# Fitting a nanobody to a helical surface of a deaminase

How does a binder cover a patch of protein where oily side chains sit right beside charged and polar ones? Burying hydrocarbon is generally favorable, but a polar group that loses its water needs a new partner. We meet this problem on a mostly helical surface of 2-iminobutanoate/2-iminopropanoate deaminase from Bacillota. All the structures here, and the effect of each sequence change, are computed predictions rather than measurements.

Target sequence: MNIFLNAAGLKDGCISDAVSLGDFVYVSGQYGEGNSIEEQTMVACHKLSQALSEFGLDLRHVVKFTVYLSDLTKKDKFLSIYKNFIEAPYPAMTVVQVNALEEDAMVSIDAFAINTLRYEKTAQQESCSHNCDTCDGC

Starting nanobody: QLQLVESGGGLVQAGGSMRLSCAASGTIDNYFMGWHRQAPGKQRELVAKILDDVALYDDSVKGRFTISRDNTKNTVYLQMNSLKVEDTAVYYCAAQDLYNLKLTYWGQGTQVTVSS

Predicted complex (target, then binder):
């Protein structure tokens, strides 16, 4: 048993939705649902966000996405929705076509994220000249 | 079991505006919320869907209709502007369970009638 591995969620009795070891967070592929690639992309991105939230993270903590499409000609439609979930600086991404996905999905997305929360808290505290003078909620 | 109740429908003149509301009996956080419509003699068709404040619209309503949600009130809205006679239909609220594909909850529908 790896006592340092933190896991969240359970799929098929033997797969975690996400795991962390130290600052590294790996999110299992989240497949989309719906009648179009646009609908499925919205669902897949939402599921990724929910998995990351188990570790207090969100999509801005993602370093790399891997995107599996059943039809690569749909890539532009995928991106047109995906862009609404992401802001700069943008993560790395690989997009590939595959023969089949779980549940006949059109898209599945996995993610690698890095937990930077402790560095973010430290940076915020260092920017305050006093505990309460320039930082709301000190 | 999520229950959905639509309100706000009625009769409106072409070019007018109307807002539909859909109140849910529980949290909508994990549902793909949407509006569909069914005109007489036609199949039910998607109008708009929303998840995480990201919206998707049918081409026939883009620029005229706006879907929005308020998770603190478990309510989804459809603002319909520049209404056309062709928008006349029964409008249904839908909630698709994001973790069980075959589970979609529907409201009872509200009639929208656009007169010329």
């Amino acid at each position: 048993m790896n006592i340092f591995l933190n896991a969240a969620g359970l799929k098929d009795g033997c797969i975690s939705d996400a795991v962390s070891l130290g600052d590294f967070v790996y999110v299992s592929g989240q497949y989309g649902e719906g009648n179009s690639i646009e609908e499925q992309t919205m669902v897949a991105c939402h599921k990724l966000s929910q998995a990351l939230s188990e570790f207090g993270l969100d999509l801005r903590h993602v370093v790399k996405f891997t995107v599996y499409l059943s039809d690569l000609t749909k890539k532009d439609k995928f991106l047109s929705i995906y862009k609404n979930f992401i802001e700069a600086p943008y993560p790395a991404m690989t997009v590939v076509q595959v023969n089949a996905l779980e549940e006949d999905a059109m898209v599945s997305i996995d993610a690698f994220a890095i937990n930077t929360l402790r560095y973010e808290k430290t940076a915020q505290q260092e920017s305050c000249s006093h505990n309460c003078d320039t930082c709301d909620g000190c | 079991q999520l229950q959905l109740v639509e309100s706000g429908g009625g009769l409106v003149q072409a070019g007018g505006s109307m807002r539909l509301s859909c109140a849910a009996s529980g949290t909508i956080d994990n549902y793909f919320m949407g509006w569909h419509r069914q005109a007489p003699g036609k199949q039910r068709e998607l109008v708009a869907k929303i998840l995480d404040d990201v919206a998707l619209y049918d081409d026939s309503v883009k620029g005229r209709f706006t879907i929005s949600r308020d998770n603190t009130k478990n309510t989804v809205y459809l603002q319909m502007n520049s209404l056309k006679v062709e928008d006349t239909a029964v409008y249904y609220c839908a909630a698709q369970d994001l973790y069980n594909l075959k589970l979609t909850y529907w409201g009872q529908g509200t009639q929208v009638t656009v007169s010329s």

Numbering is sequential along each chain and follows no antibody scheme. At the start, the nanobody's F32, L51, V54 and L56 cover a patch around target M42, and its K49 forms a salt bridge with target E39. Its D52 and L98 meet target H46. We compare each mutant with the baseline, the best design so far.

## 1. Positions 96 and 98

We begin in CDR3 with Q to Y at position 96 and L to K at position 98, and predicted binding is far weaker. Q96 only grazes target E33, and Y96 has no steady partner. L98 rests against target H46, whereas K98 just brushes target N84 and I86, with the nanobody in a different pose. Either substitution could be responsible, and neither is kept.

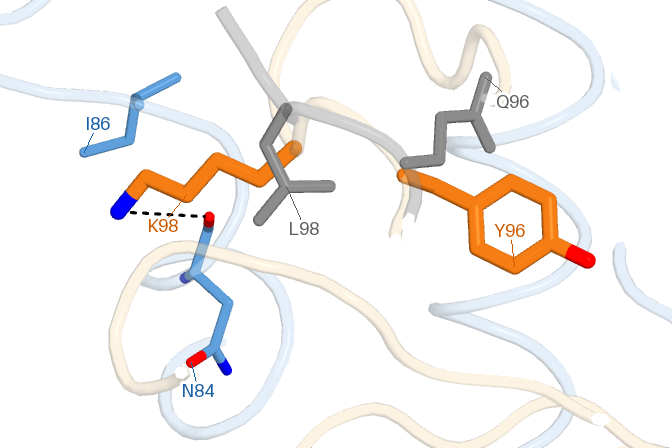
L to K at position 98 and Q to Y at position 96, with the old binder laid onto the new pose, old side chains in gray, new ones in orange, and target N84 and I86 in blue. Only one of the repeated predictions is pictured each time, with dashes for its possible hydrogen bonds; the text follows the consensus of the predictions, so the two can differ.

## 2. Position 101

L to F at position 101, also in CDR3, is predicted to be neutral. Leucine lies against target E33, and the larger ring additionally reaches target G34 and V43. Touching more of the target brings no evident gain, so leucine stays.

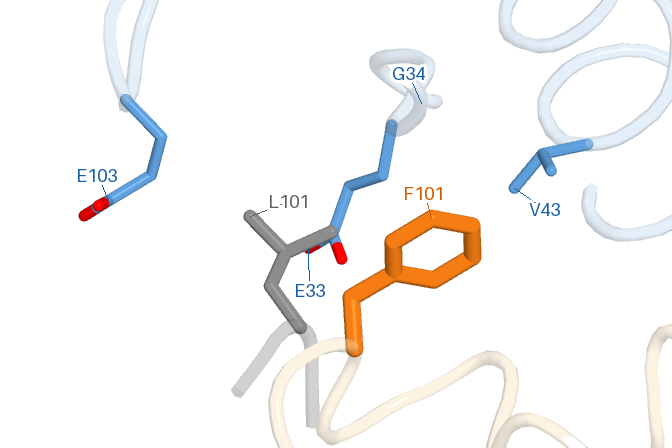
L to F at position 101, with target E33, G34, V43 and E103.

## 3. Position 98

With L to R at position 98 alone, predicted affinity decreases sharply. Arginine gives up the packing against target H46 and finds no lasting replacement. The pose shifts, and the nanobody's D52 loses its hydrogen bond to that histidine, while its F32 and L51 leave target E39 and M42, respectively. A long, charged side chain seems ill suited here, and the baseline stands.

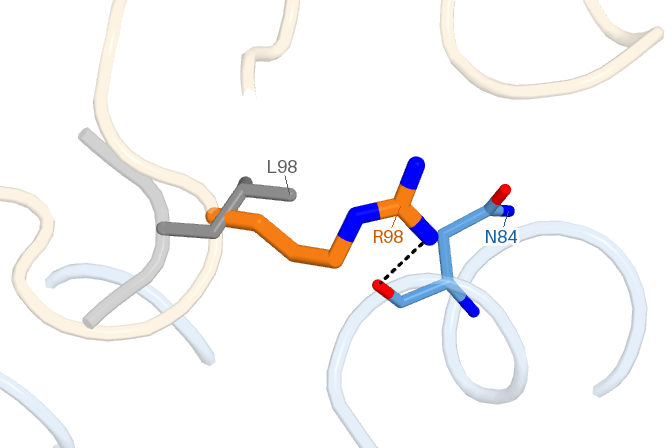
L to R at position 98, with target N84 and the old binder laid onto the new pose.

## 4. Positions 54 and 56

In CDR2, the mutant with V to T at position 54 and L to V at position 56 scores below the baseline. V54 contacts target M42, N84 and F85, while threonine contacts M42 and I81. Shortening L56 leaves only glancing contact with target E38, E39 and M42. Poorer hydrophobic coverage at either position is a plausible cause, and we drop both substitutions.

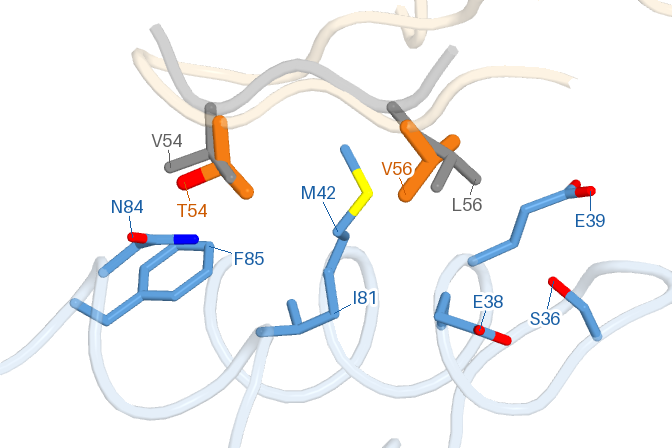
V to T at position 54 and L to V at position 56, with target residues including E38, E39, M42, I81 and F85.

## 5. Positions 53 and 103

Next come D to R at position 53 and L to R at position 103, and the modelled interaction gets stronger. In CDR2, D53 has no steady partner, but R53 hydrogen bonds to the backbone of target N84. Position 103, in CDR3, makes no lasting contact before or after. The new bond or the more positive charge may help, though we cannot separate the substitutions. Both enter the baseline.

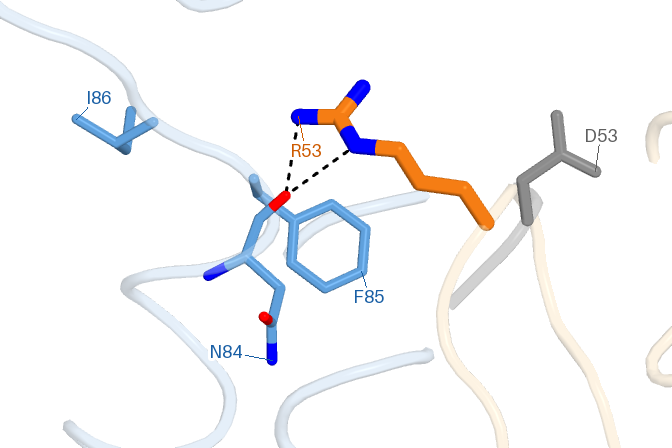
D to R at position 53, with target N84, F85 and I86.

## 6. Position 29

D to I at position 29, in CDR1, is predicted to be beneficial, and we carry it forward. Aspartate only skims target H46, whereas I29 makes a backbone hydrogen bond with it. An isoleucine side chain cannot hydrogen bond, so its effect is probably indirect, perhaps through the way the loop sits.

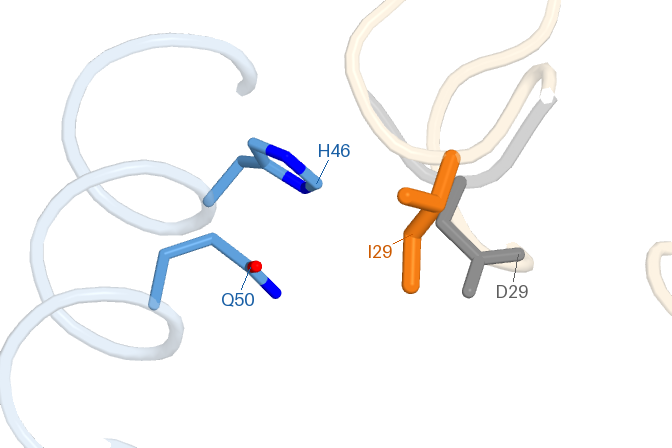
D to I at position 29, with target H46 and Q50.

## 7. Positions 98 and 101

With L to V at position 98 and L to A at position 101, predicted affinity increases. In the current baseline, L98 touches target V43 and H46 and makes a backbone hydrogen bond with target K47. Valine keeps all but the histidine contact, and alanine still reaches target E33. Smaller side chains may let CDR3 settle more comfortably, although no new contact explains the gain. We keep both.

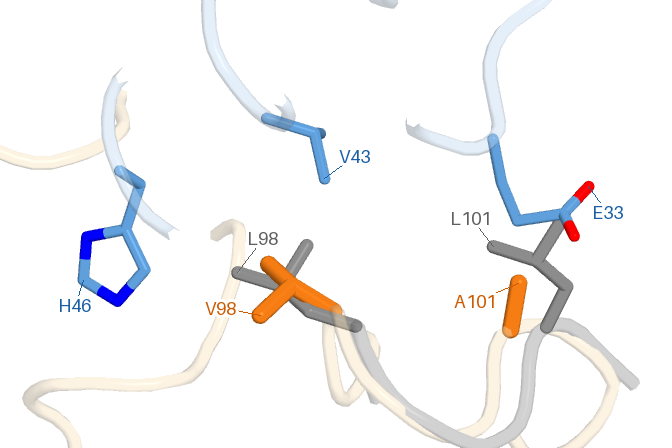
L to V at position 98 and L to A at position 101, with target E33, V43 and H46.

## 8. Positions 51 and 101

Combining L to K at position 51 with A to N at position 101 makes the modelled interaction much weaker. L51, in CDR2, spans target M42, V43 and H46, but lysine retains only the histidine. N101 loses hold of target E33. The pose shifts, and the nanobody's I29 and N30 lose the hydrogen bonds that both now make with target H46. Placing a charge over the oily patch is a likely cost, though it is not tested alone. The baseline is unchanged.

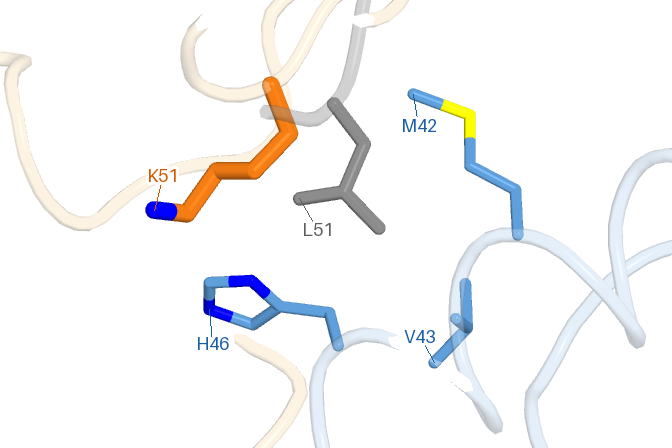
L to K at position 51, with target M42, V43 and H46.

## 9. Position 98

V to Q at position 98 is predicted to be strongly deleterious. Glutamine gains a hydrogen bond to target H46, but forfeits the packing against target V43 and the backbone bond with target K47. The nanobody's Y99 also comes away from that lysine. The new polar contact apparently cannot make up for a well-seated loop, so valine remains.

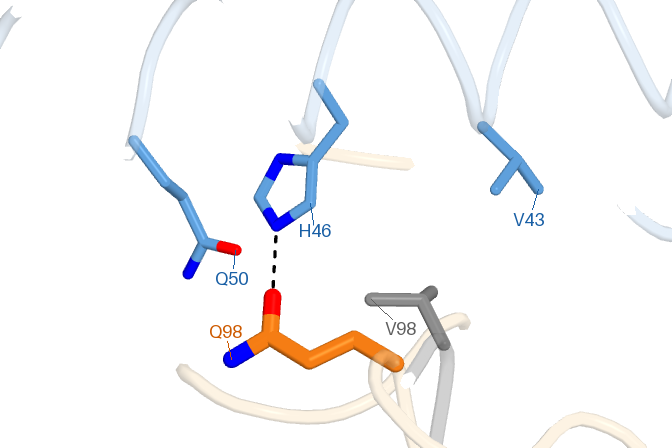
V to Q at position 98, with target V43, H46 and Q50.

## 10. Position 53

The mutant with R to K at position 53 scores about level with the baseline. By this stage R53 no longer holds a steady target contact, and lysine makes none either. This suggests that the earlier bond to target N84 is dispensable. We retain arginine.

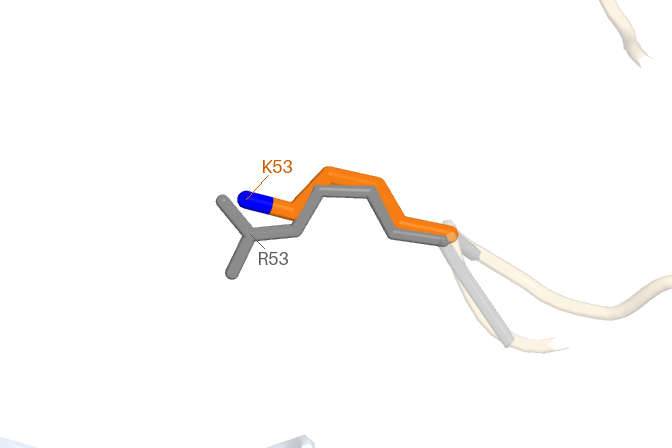
R to K at position 53, with no target residue near enough to draw.

## 11. Positions 29 and 52

For I to D at position 29 together with D to F at position 52, predicted binding is far weaker. The backbone bond from position 29 to target H46 survives, so it does not strictly require isoleucine. F52 still touches target F85, but loses aspartate's hydrogen bond and packing with target H46. That loss plausibly matters, although this mutant also reverses a favorable substitution. Neither is adopted.

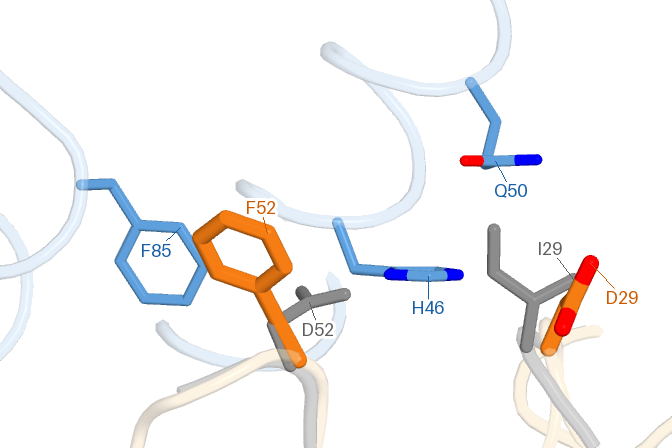
D to F at position 52 and I to D at position 29, with target H46, Q50 and F85.

## 12. Positions 51 and 98

Now we take L to W at position 51 and V to Y at position 98, a pair that scores far below the baseline. Tryptophan stays on target H46 but trades target M42 and V43 for F85. Tyrosine contacts target E33 and V43 without the backbone bond to K47. The pose shifts and CDR1 loses its hydrogen bonds to the histidine. One or both rings may be too bulky, and we keep neither.

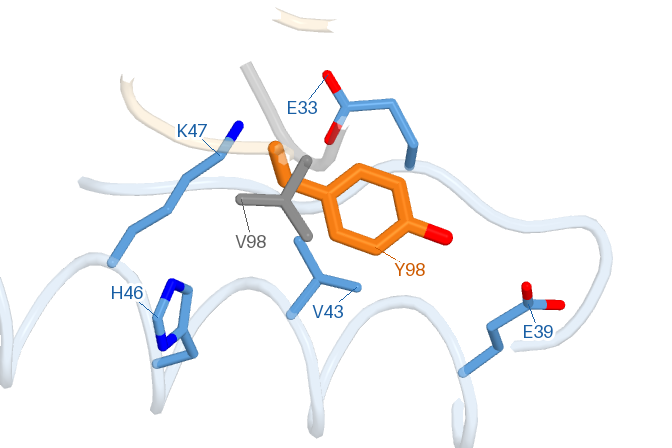
V to Y at position 98, with target E33, E39, V43, H46 and K47.

## 13. Position 30

N to S at position 30, in CDR1, leaves predicted affinity about the same. Both residues hydrogen bond to target H46, and serine also nestles against it. Either small polar residue seems able to do the job, and asparagine stays.

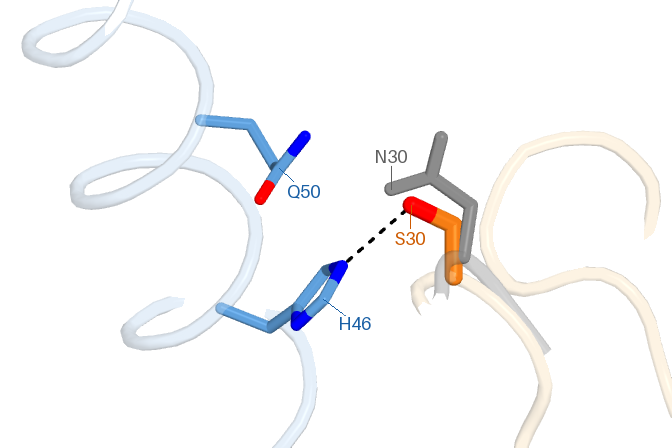
N to S at position 30, with target H46 and Q50.

## 14. Position 32

With F to Y at position 32, the modelled interaction gets weaker. This CDR1 ring still covers target M42 and V43 but loses target E39, while the nanobody's V54 picks up target I81. The added hydroxyl may be awkward to accommodate, so we stay with phenylalanine.

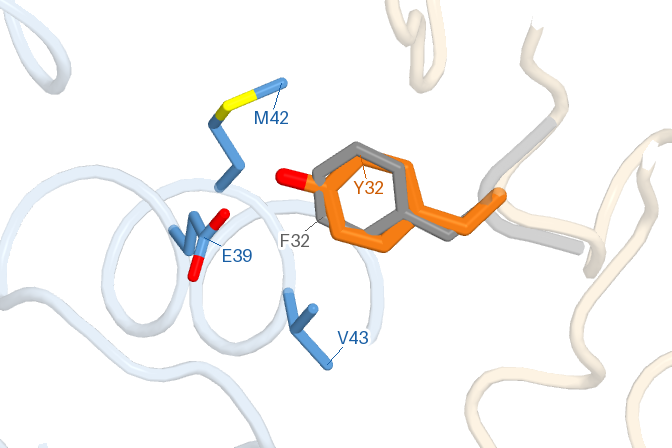
F to Y at position 32, with target E39, M42 and V43.

## 15. Positions 51 and 56

L to Y at position 51 with L to V at position 56 is predicted to be highly deleterious. Tyrosine hydrogen bonds to target H46 but abandons target M42 and V43. In the shifted pose, V56 touches target E38 and I81 as well as M42, yet CDR1 again loses its bonds to the histidine. The resemblance to the other position 51 mutants points toward tyrosine without proving it responsible. The baseline stands.

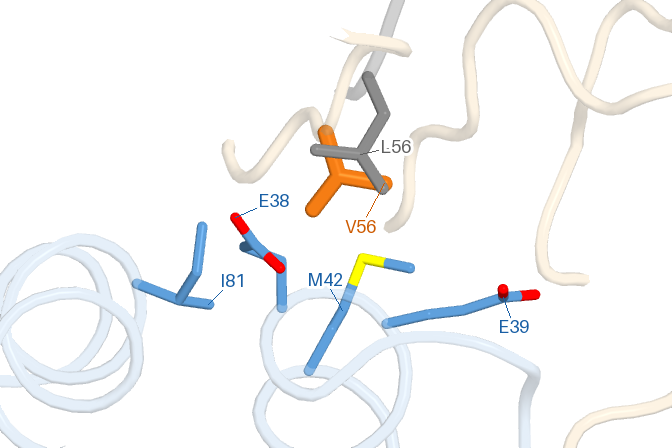
L to V at position 56, with target E38, E39, M42 and I81.

## What this target wants from a binder

The best design is mutant 7, whose predicted binding is far stronger than that of the start. Its substitutions give it I29, R53, V98, A101 and R103.

Final sequence: QLQLVESGGGLVQAGGSMRLSCAASGTIINYFMGWHRQAPGKQRELVAKILDRVALYDDSVKGRFTISRDNTKNTVYLQMNSLKVEDTAVYYCAAQDVYNAKRTYWGQGTQVTVSS

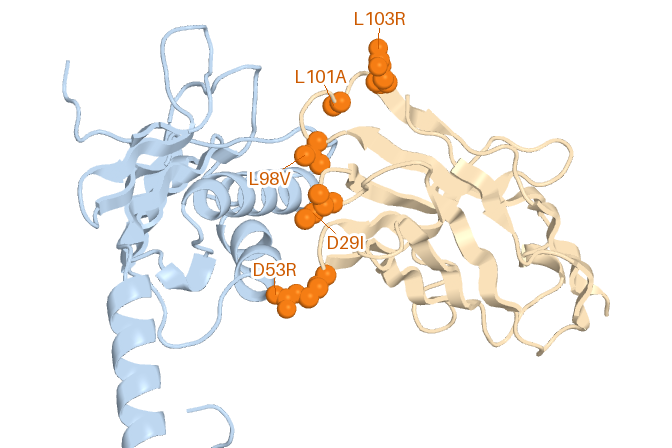
The whole final complex, with the target in pale blue, the binder in pale orange and side chains that differ from the start as orange spheres.

The predictions favor a hydrophobic center, with the nanobody's F32, L51, V54, L56 and V98 covering target M42 and V43. Polar partners surround it. The nanobody's K49 pairs with target E39, its V98 makes a backbone bond with target K47, and its I29, N30 and D52 hydrogen bond to target H46.

Isoleucine is favored over aspartate at position 29, and either asparagine or serine suits position 30. Compact V98 and A101 are favored as a pair, as are R53 and R103, although neither arginine steadily touches the target in the final model.

The predictions argue against long polar or charged residues at position 98 and tyrosine at position 32. Less directly, the paired substitutions warn against charge or aromatic bulk at position 51, replacing D52 with a ring, and thinning the hydrophobic cover at positions 54 and 56. Overall, they favor nonpolar side chains sized to fit the patch while leaving the surrounding hydrogen bonds intact.